# Fitting a minibinder to a sugar epimerase

How does a small protein hold on to a surface that mixes exposed strand backbone, greasy side chains and flexible lysines? The backbone needs hydrogen-bond partners, the hydrophobic groups need cover, and any charge taken out of water needs compensation. Our site, on dTDP-4-dehydrorhamnose 3,5-epimerase from the Parcubacteria group, poses all these problems at once.

Here is the target: MTTKKIQQPILLQEWQFFDKRGKFLPSKLNNGWIQQNVSTNSRGTLRGMHFQIGNFAQAKLVRVLSGSVIDVVIDLRNIPENKNYLDVKAYHLTHYENAHNHPTLFVPKGFAHGFLTLEDNTIFEYKIATQYSKENERSIHYKSFVIFEELFKKYNISQTELNISNKDLEAPTLQEWIAINEDVLPKNF

And here is our starting minibinder, 63 residues long: MIEIEKLFFDEDFEIVAFITADGEEIDLEQSEEIKSIMPVKLQDGRKAFLVIETDGVVLLVED

Predicted complex (target, then binder):
């Protein structure tokens, strides 16, 4: 068997079990993931855009356990061979009560990540295999990306419904981030 | 980061070894860089593998 590396965000399918009682999503321990984060979110909650840099760059495995989000990623890999530098992609992540497959988004290292919550009581989960580092944590203000205004219009989310942390509202713009000129990937990546 | 060219499976479809791009065969239990390999599917049904390394994650897709 031969395989190819994929260095782009991609939707995956994970198996889930369901019956009249609800759904069951097993996860083995000691599987190489070092941290799992779960949040509950109201409609209009926007988190991001977040990433870590250098040796602390993180790949993420992201899914919605209940409810719905639009997950947004931007390619920050400023290297000559990356034709997708600064590309923005969005994915509608939700749960399916009647399917054995659960949509899961793989986000490679070097992408900034955020999401807009479409429903109250949304449960968002992500896993990381690279340690959290406060010193290497970075953010970019969501207004840098026109996609969010398009999403607010599409899903009828008014500015007063937005629920955004002060940390995220104080983040630099994309132009300010680019001007800082920090390497998003480790030197030997 | 190890560049993986091929995977080997046991009778229970568990991954037991791999061949690097340089041609080395490495038992997964003996690798210091790779912690686990998790099989997944792409949305189009293709088989794929999340390779969880000591310091990151790589996605490999069956061609």
């Amino acid at each position: 068997m031969t395989t190819k590396k994929i260095q782009q965000p991609i939707l995956l399918q994970e198996w889930q079990f369901f019956d009249k009682r609800g759904k069951f999503l097993p996860s083995k321990l000691n599987n190489g993931w070092i941290q799992q984060n779960v949040s509950t979110n109201s409609r209009g909650t926007l988190r991001g855009m977040h990433f870590q840099i250098g040796n602390f760059a993180q790949a993420k495995l992201v899914r919605v356990l209940s409810g719905s989000v639009i997950d947004v990623v931007i390619d920050l890999r400023n290297i000559p061979e990356n034709k997708n530098y600064l590309d923005v992609k969005a994915y509608h992540l939700t749960h399916y009560e009647n399917a054995h497959n659960h949509p899961t988004l793989f986000v490679p290292k070097g992408f900034a990540h955020g999401f807009l919550t479409l429903e109250d009581n949304t449960i968002f989960e992500y896993k990381i295999a690279t340690q959290y580092s406060k010193e290497n944590e970075r953010s970019i203000h969501y207004k840098s990306f026109v996609i969010f205004e398009e999403l607010f219009k599409k899903y009828n989310i008014s500015q007063t419904e937005l629920n955004i942390s002060n940390k995220d509202l104080e983040a630099p713009t994309l132009q300010e981030w680019i001007a800082i000129n920090e390497d998003v990937l480790p030197k030997n990546f | 980061m190890i560049e993986i060219e091929k995977l080997f499976f046991d009778e229970d479809f568990e991954i037991v070894a791999f061949i690097t791009a340089d041609g080395e065969e490495i038992d997964l239990e003996q690798s210091e860089e790779i912690k686990s390999i998790m099989p997944v599917k792409l949305q189009d049904g293709r088989k794929a593998f999340l390779v969880i390394e000591t310091d990151g994650v790589v996605l490999l897709v069956e061609d």

Every structure and binding outcome here is a computer prediction, not a measurement. Each design is made from the running best, initially this starting sequence, and compared with it.

## K35R

We begin with K35R, and the result is predicted to be a tighter binder than the start. Binder Lys35, on strand 4, only grazes target Gly32. Arginine rests against that glycine and hydrogen-bonds to the backbones of both it and target Ala129. Its broad guanidinium group probably bridges the two loops in a way lysine's single amine cannot. We carry K35R forward.

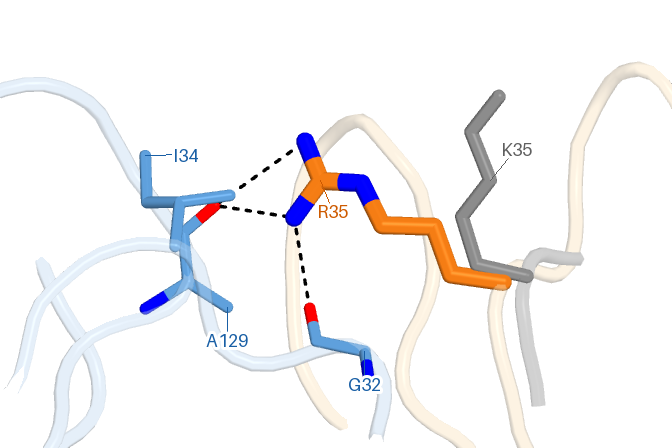
K35R beside target Gly32, Ile34 and Ala129, with the old side chain gray, the new one orange and target residues blue. Here and below, any dashes link polar atoms that lie close in one sampled model; some don't hold up in repeat predictions, and the text doesn't count them.

## V40A+K41E

Under V40A+K41E, predicted binding is preserved. On binder strand 4, alanine gives up most of Val40's contact with target Leu12. Glu41 keeps the backbone pairing with target Gln13 and adds a hydrogen bond and packing there, while a salt bridge to target Lys28 disappears elsewhere. Gains and losses may cancel, and we keep neither substitution.

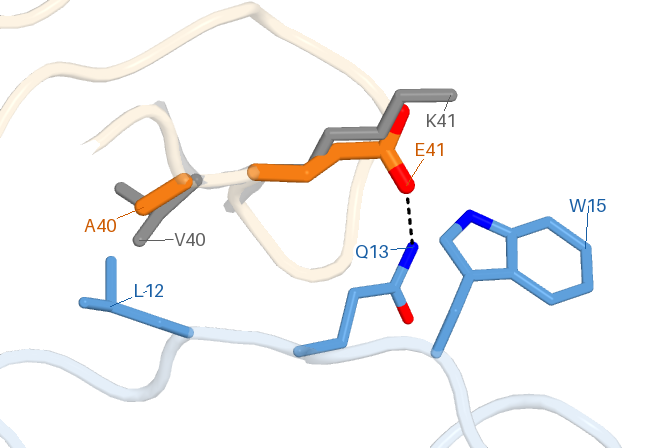
V40A+K41E with target Leu12, Gln13 and Trp15.

## E14D

For E14D, the prediction is parity in affinity. This binder loop position forms a salt bridge with target Lys28 as either glutamate or aspartate, so the shorter acid apparently reaches well enough. The running best stays.

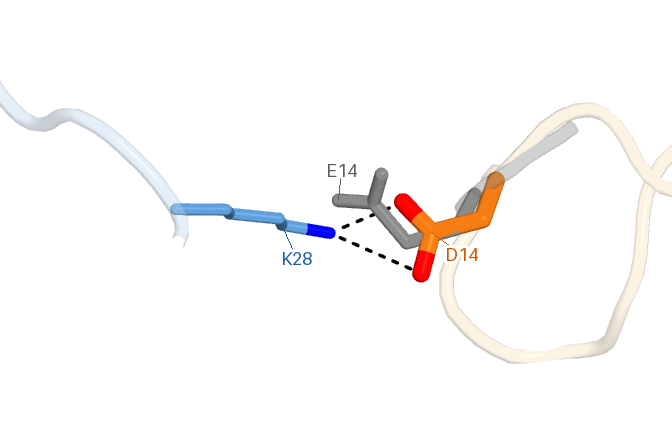
E14D with target Lys28.

## M1Q+I2Y

Once M1Q+I2Y is introduced, the modelled interaction persists at about the same strength. Neither original residue at the binder's amino terminus has a stable partner. Now Gln1 brushes target Lys5 and Tyr2 makes a backbone hydrogen bond to target Thr3, while binder Gln43 stops packing against target Gln13. We leave this pair behind.

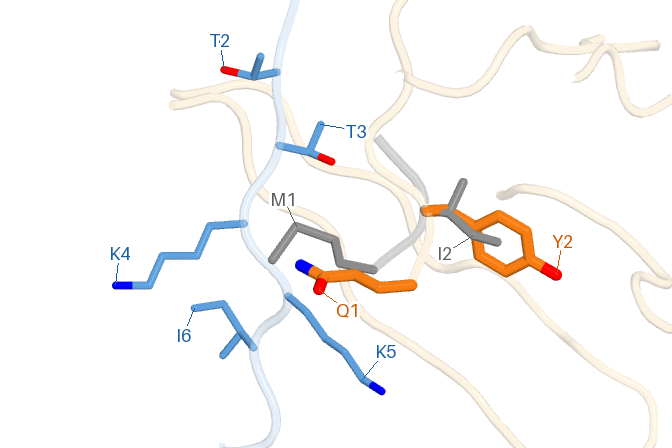
M1Q+I2Y along target Thr2 through Ile6.

## P39R

P39R is predicted to preserve the affinity of the running best. Although position 39 lies on binder strand 4, neither proline nor arginine makes lasting contact with the target, which probably explains the indifference. Proline stays.

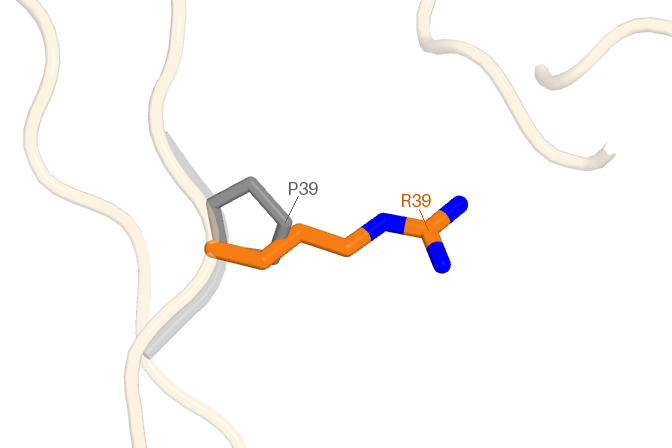
P39R, with no target residue near enough to draw.

## M38Q+D63N

With M38Q+D63N, computed binding appears enhanced. Binder Met38, on strand 4, lies against target Glu14 and Leu61; glutamine instead hydrogen-bonds to target Glu14 and Trp33. An amide both donates and accepts, which suits a carboxylate and an indole NH. The binder's terminal residue 63 has no steady partner before or after.

The pose also shifts: binder Asp55 gains a salt bridge to target Lys5, binder Val57 pairs its backbone with target Ile6, and some packing is lost. Gln38 is a tempting explanation, but we cannot separate the substitutions. Both go forward.

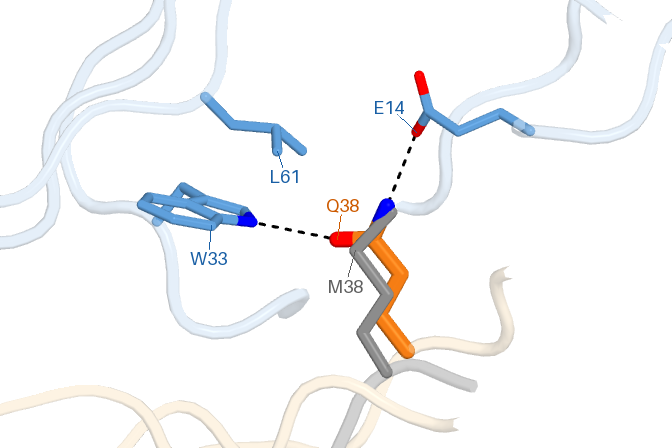
M38Q with target Glu14, Trp33 and Leu61.

## R35L

Now we evaluate R35L, and the result is predicted to be a far looser binder than the running best. Leucine nestles against target Gly32, Trp33 and Ala129, but its side chain cannot replace arginine's hydrogen bonds. The binder moves, losing hydrogen bonds to target Glu14 and Gln13 too. Taken with the lysine comparison, this suggests that bridging the backbone matters more here than charge or greasy contact alone. We retain Arg35.

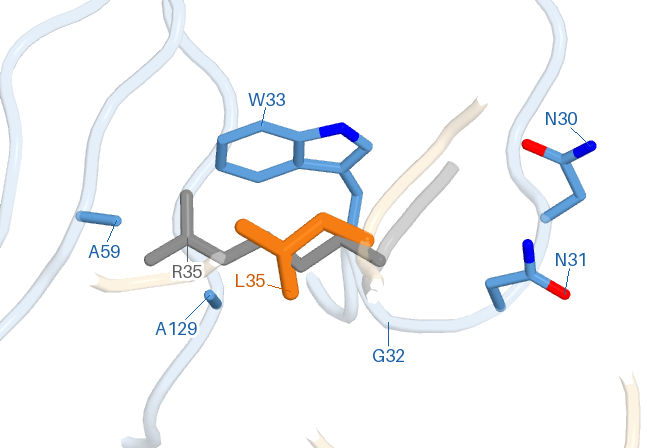
R35L near target Gly32, Trp33 and Ala129, with the old binder laid onto the new pose.

## P39R in the current background

Under P39R, predicted binding is again preserved. Binder Pro39 by now touches target Trp15, so the question is a fresh one. Arginine keeps that contact, while binder Ser36 loses its hydrogen bond to the backbone of target Asn31. The tryptophan seems to accept either neighbor, and we keep proline.

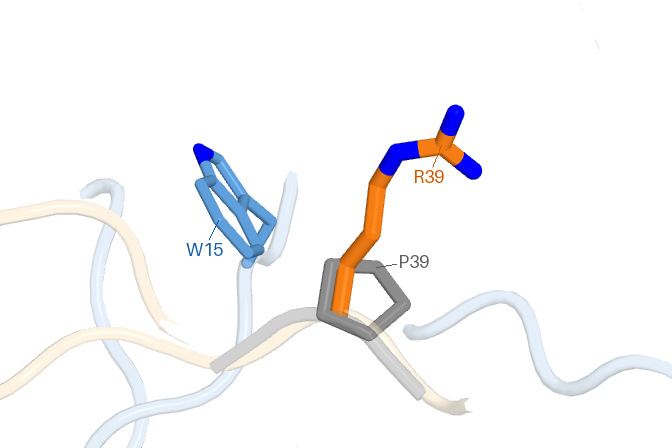
P39R with target Trp15.

## K41I

K41I gives predicted parity with the running best. Binder Lys41 pairs its backbone with target Gln13, leans on target Trp15 and hydrogen-bonds to target Asn101. Isoleucine keeps the first two interactions and trades the third for packing against that glutamine. The exchange looks even, and lysine remains.

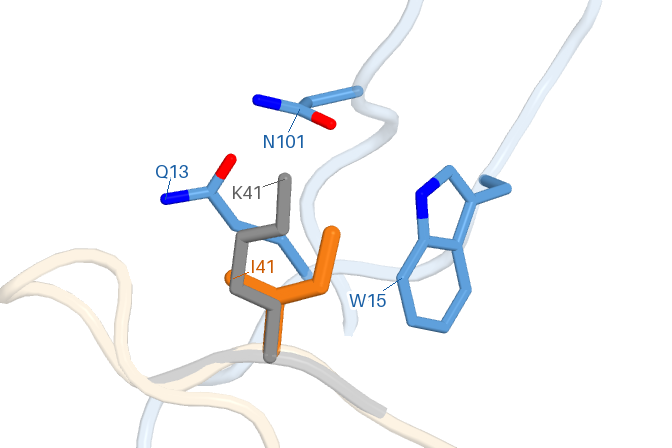
K41I with target Gln13, Trp15 and Asn101.

## V57D

Once V57D is introduced, the predicted interaction strengthens. Binder Val57, on strand 6, pairs its backbone with target Ile6 and sits against that residue and target Phe106. Aspartate finds different partners in a shifted pose, forming a salt bridge with target Lys109 and touching target Phe189.

The binder's amino-terminal region gains contacts with the target's, while salt bridges to target Lys5 and a hydrogen bond to target Gln13 disappear. The benefit may therefore come from the repositioning as well as the new charge pair. V57D joins the running best.

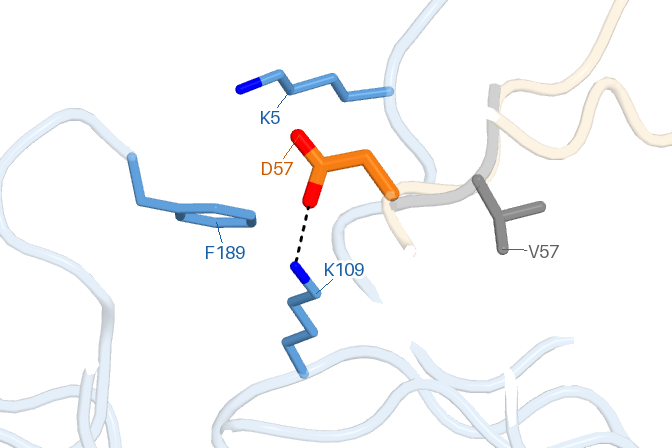
V57D with target Lys5, Lys109 and Phe189, the old binder superimposed on the new pose.

## E14I+K41S

E14I+K41S is predicted to reduce affinity. Isoleucine in the binder's loop cannot sustain the salt bridge to target Lys28. Binder Ser41 retains its backbone pairing but no longer reaches target Trp15 or Asn101. Either loss could contribute, though the same salt bridge vanishes in V40A+K41E without a net penalty. We discard the pair.

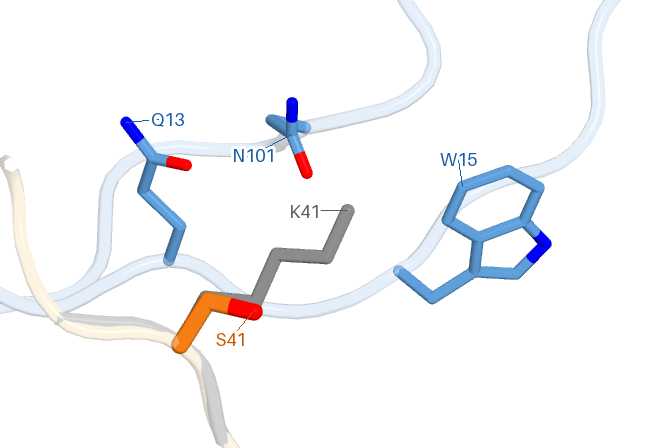
K41S with target Gln13, Trp15 and Asn101.

## R35S+L60G

With R35S+L60G, modelled binding appears greatly diminished. Binder Ser35 loses arginine's hydrogen bonds to target Gly32 and Ala129. On binder strand 6, Gly60 still pairs with the backbone of target Lys4, but leucine's packing against target Lys4 and Ile6 is gone, and glycine may also loosen the strand. The result fits our reading of Arg35, although we cannot apportion the damage. Neither substitution is kept.

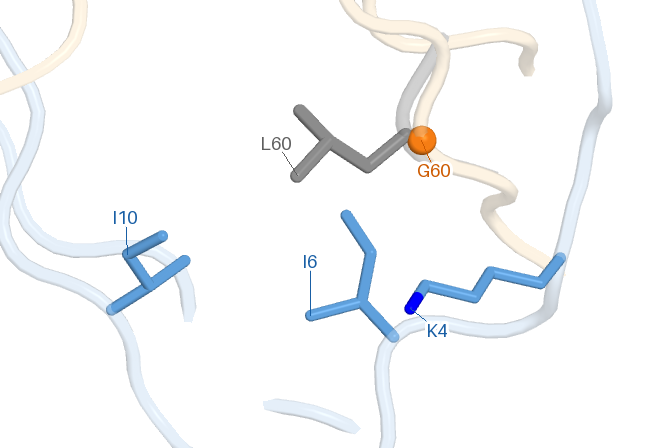
L60G with target Lys4, Ile6 and Ile10.

## I52E+E62K

Next comes I52E+E62K, and this design is predicted to bind far more loosely. In the running best, Ile52 on strand 5 covers target Gly32 and Trp33, while Glu62 on strand 6 pairs with the backbone of target Thr2 and forms a salt bridge with target Lys4.

The new binder cannot be placed reliably, so we have no new contacts to inspect. Burying an acid and bringing two lysines together are both plausible costs, but remain conjecture. The running best stands.

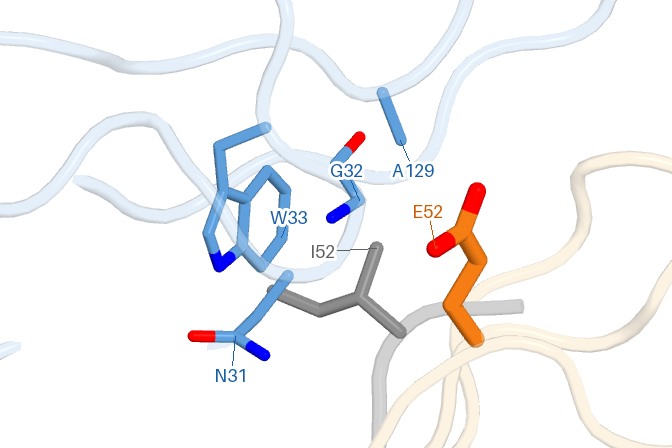
I52E with target Asn31, Gly32, Trp33 and Ala129.

## I4F+S36N

Under I4F+S36N, computed binding is essentially preserved. At binder loop position 4, phenylalanine exchanges a backbone hydrogen bond to target Thr3 for packing against target Met1. Binder Asn36 still touches target Asn31, but hydrogen-bonds to the backbone of target Asn30 instead. Other contacts come and go with no evident net benefit, and we adopt neither substitution.

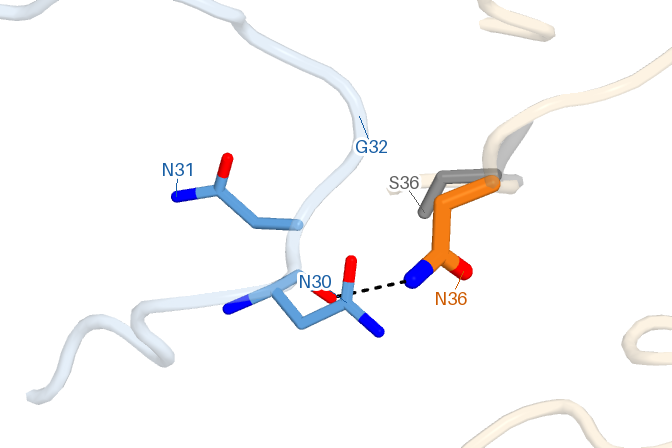
S36N with target Asn30, Asn31 and Gly32.

## E5S+L59N

E5S+L59N brings a predicted gain in affinity. On binder strand 1, Glu5 only skims target Met1, whereas Ser5 pairs with it backbone to backbone. On binder strand 6, Leu59 rests against target Thr3, Lys4 and Lys5, whereas Asn59 makes only glancing contact with that stretch. Neighboring binder Val58 gains packing against target Ala59.

Perhaps the chains settle together more easily, but the contacts do not fully explain the gain, and neither substitution is tested alone. We keep both.

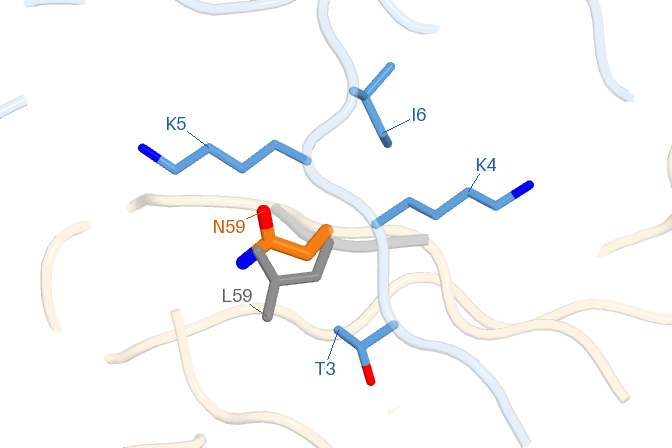
L59N along target Thr3 through Ile6.

## K35R+M38Q+D63N+V57D+E5S+L59N

Together these substitutions give our best design overall, predicted to bind far better than the start, with a confidently modelled interface.

Its sequence is: MIEISKLFFDEDFEIVAFITADGEEIDLEQSEEIRSIQPVKLQDGRKAFLVIETDGDVNLVEN

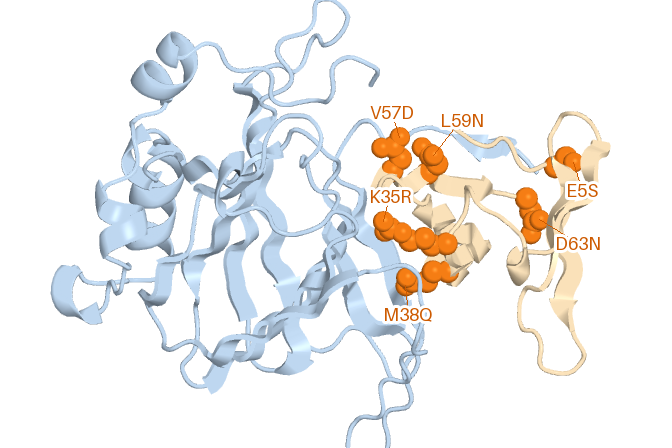
The whole final complex, with the target pale blue, the binder pale orange and side chains that differ from the start as orange spheres.

So what does this target want? The predictions favor well-placed polar side chains on the binder: arginine at 35 to bridge the backbones of target Gly32 and Ala129, and aspartate at 57 beside target Lys109. They also favor the pairs that bring in binder Gln38, whose amide meets target Glu14 and Trp33, and binder Ser5 and Asn59, though individual contributions are unresolved.

The favored interface keeps hydrophobic cover too, with binder Val40 and Leu50 against target Leu12, binder Ile52 and Val58 against target Trp33, and binder Leu60 against target Ile6. Acids at binder positions 14 and 62 meet target lysines, and binder positions 5, 41, 60 and 62 supply backbone pairing.

The predictions tolerate arginine at binder position 39, isoleucine at 41 and a shorter acid at 14. They disfavor leucine at 35 and, as paired changes, removing the acid at 14 while shortening 41, truncating both 35 and 60, or charging 52 while reversing the charge at 62.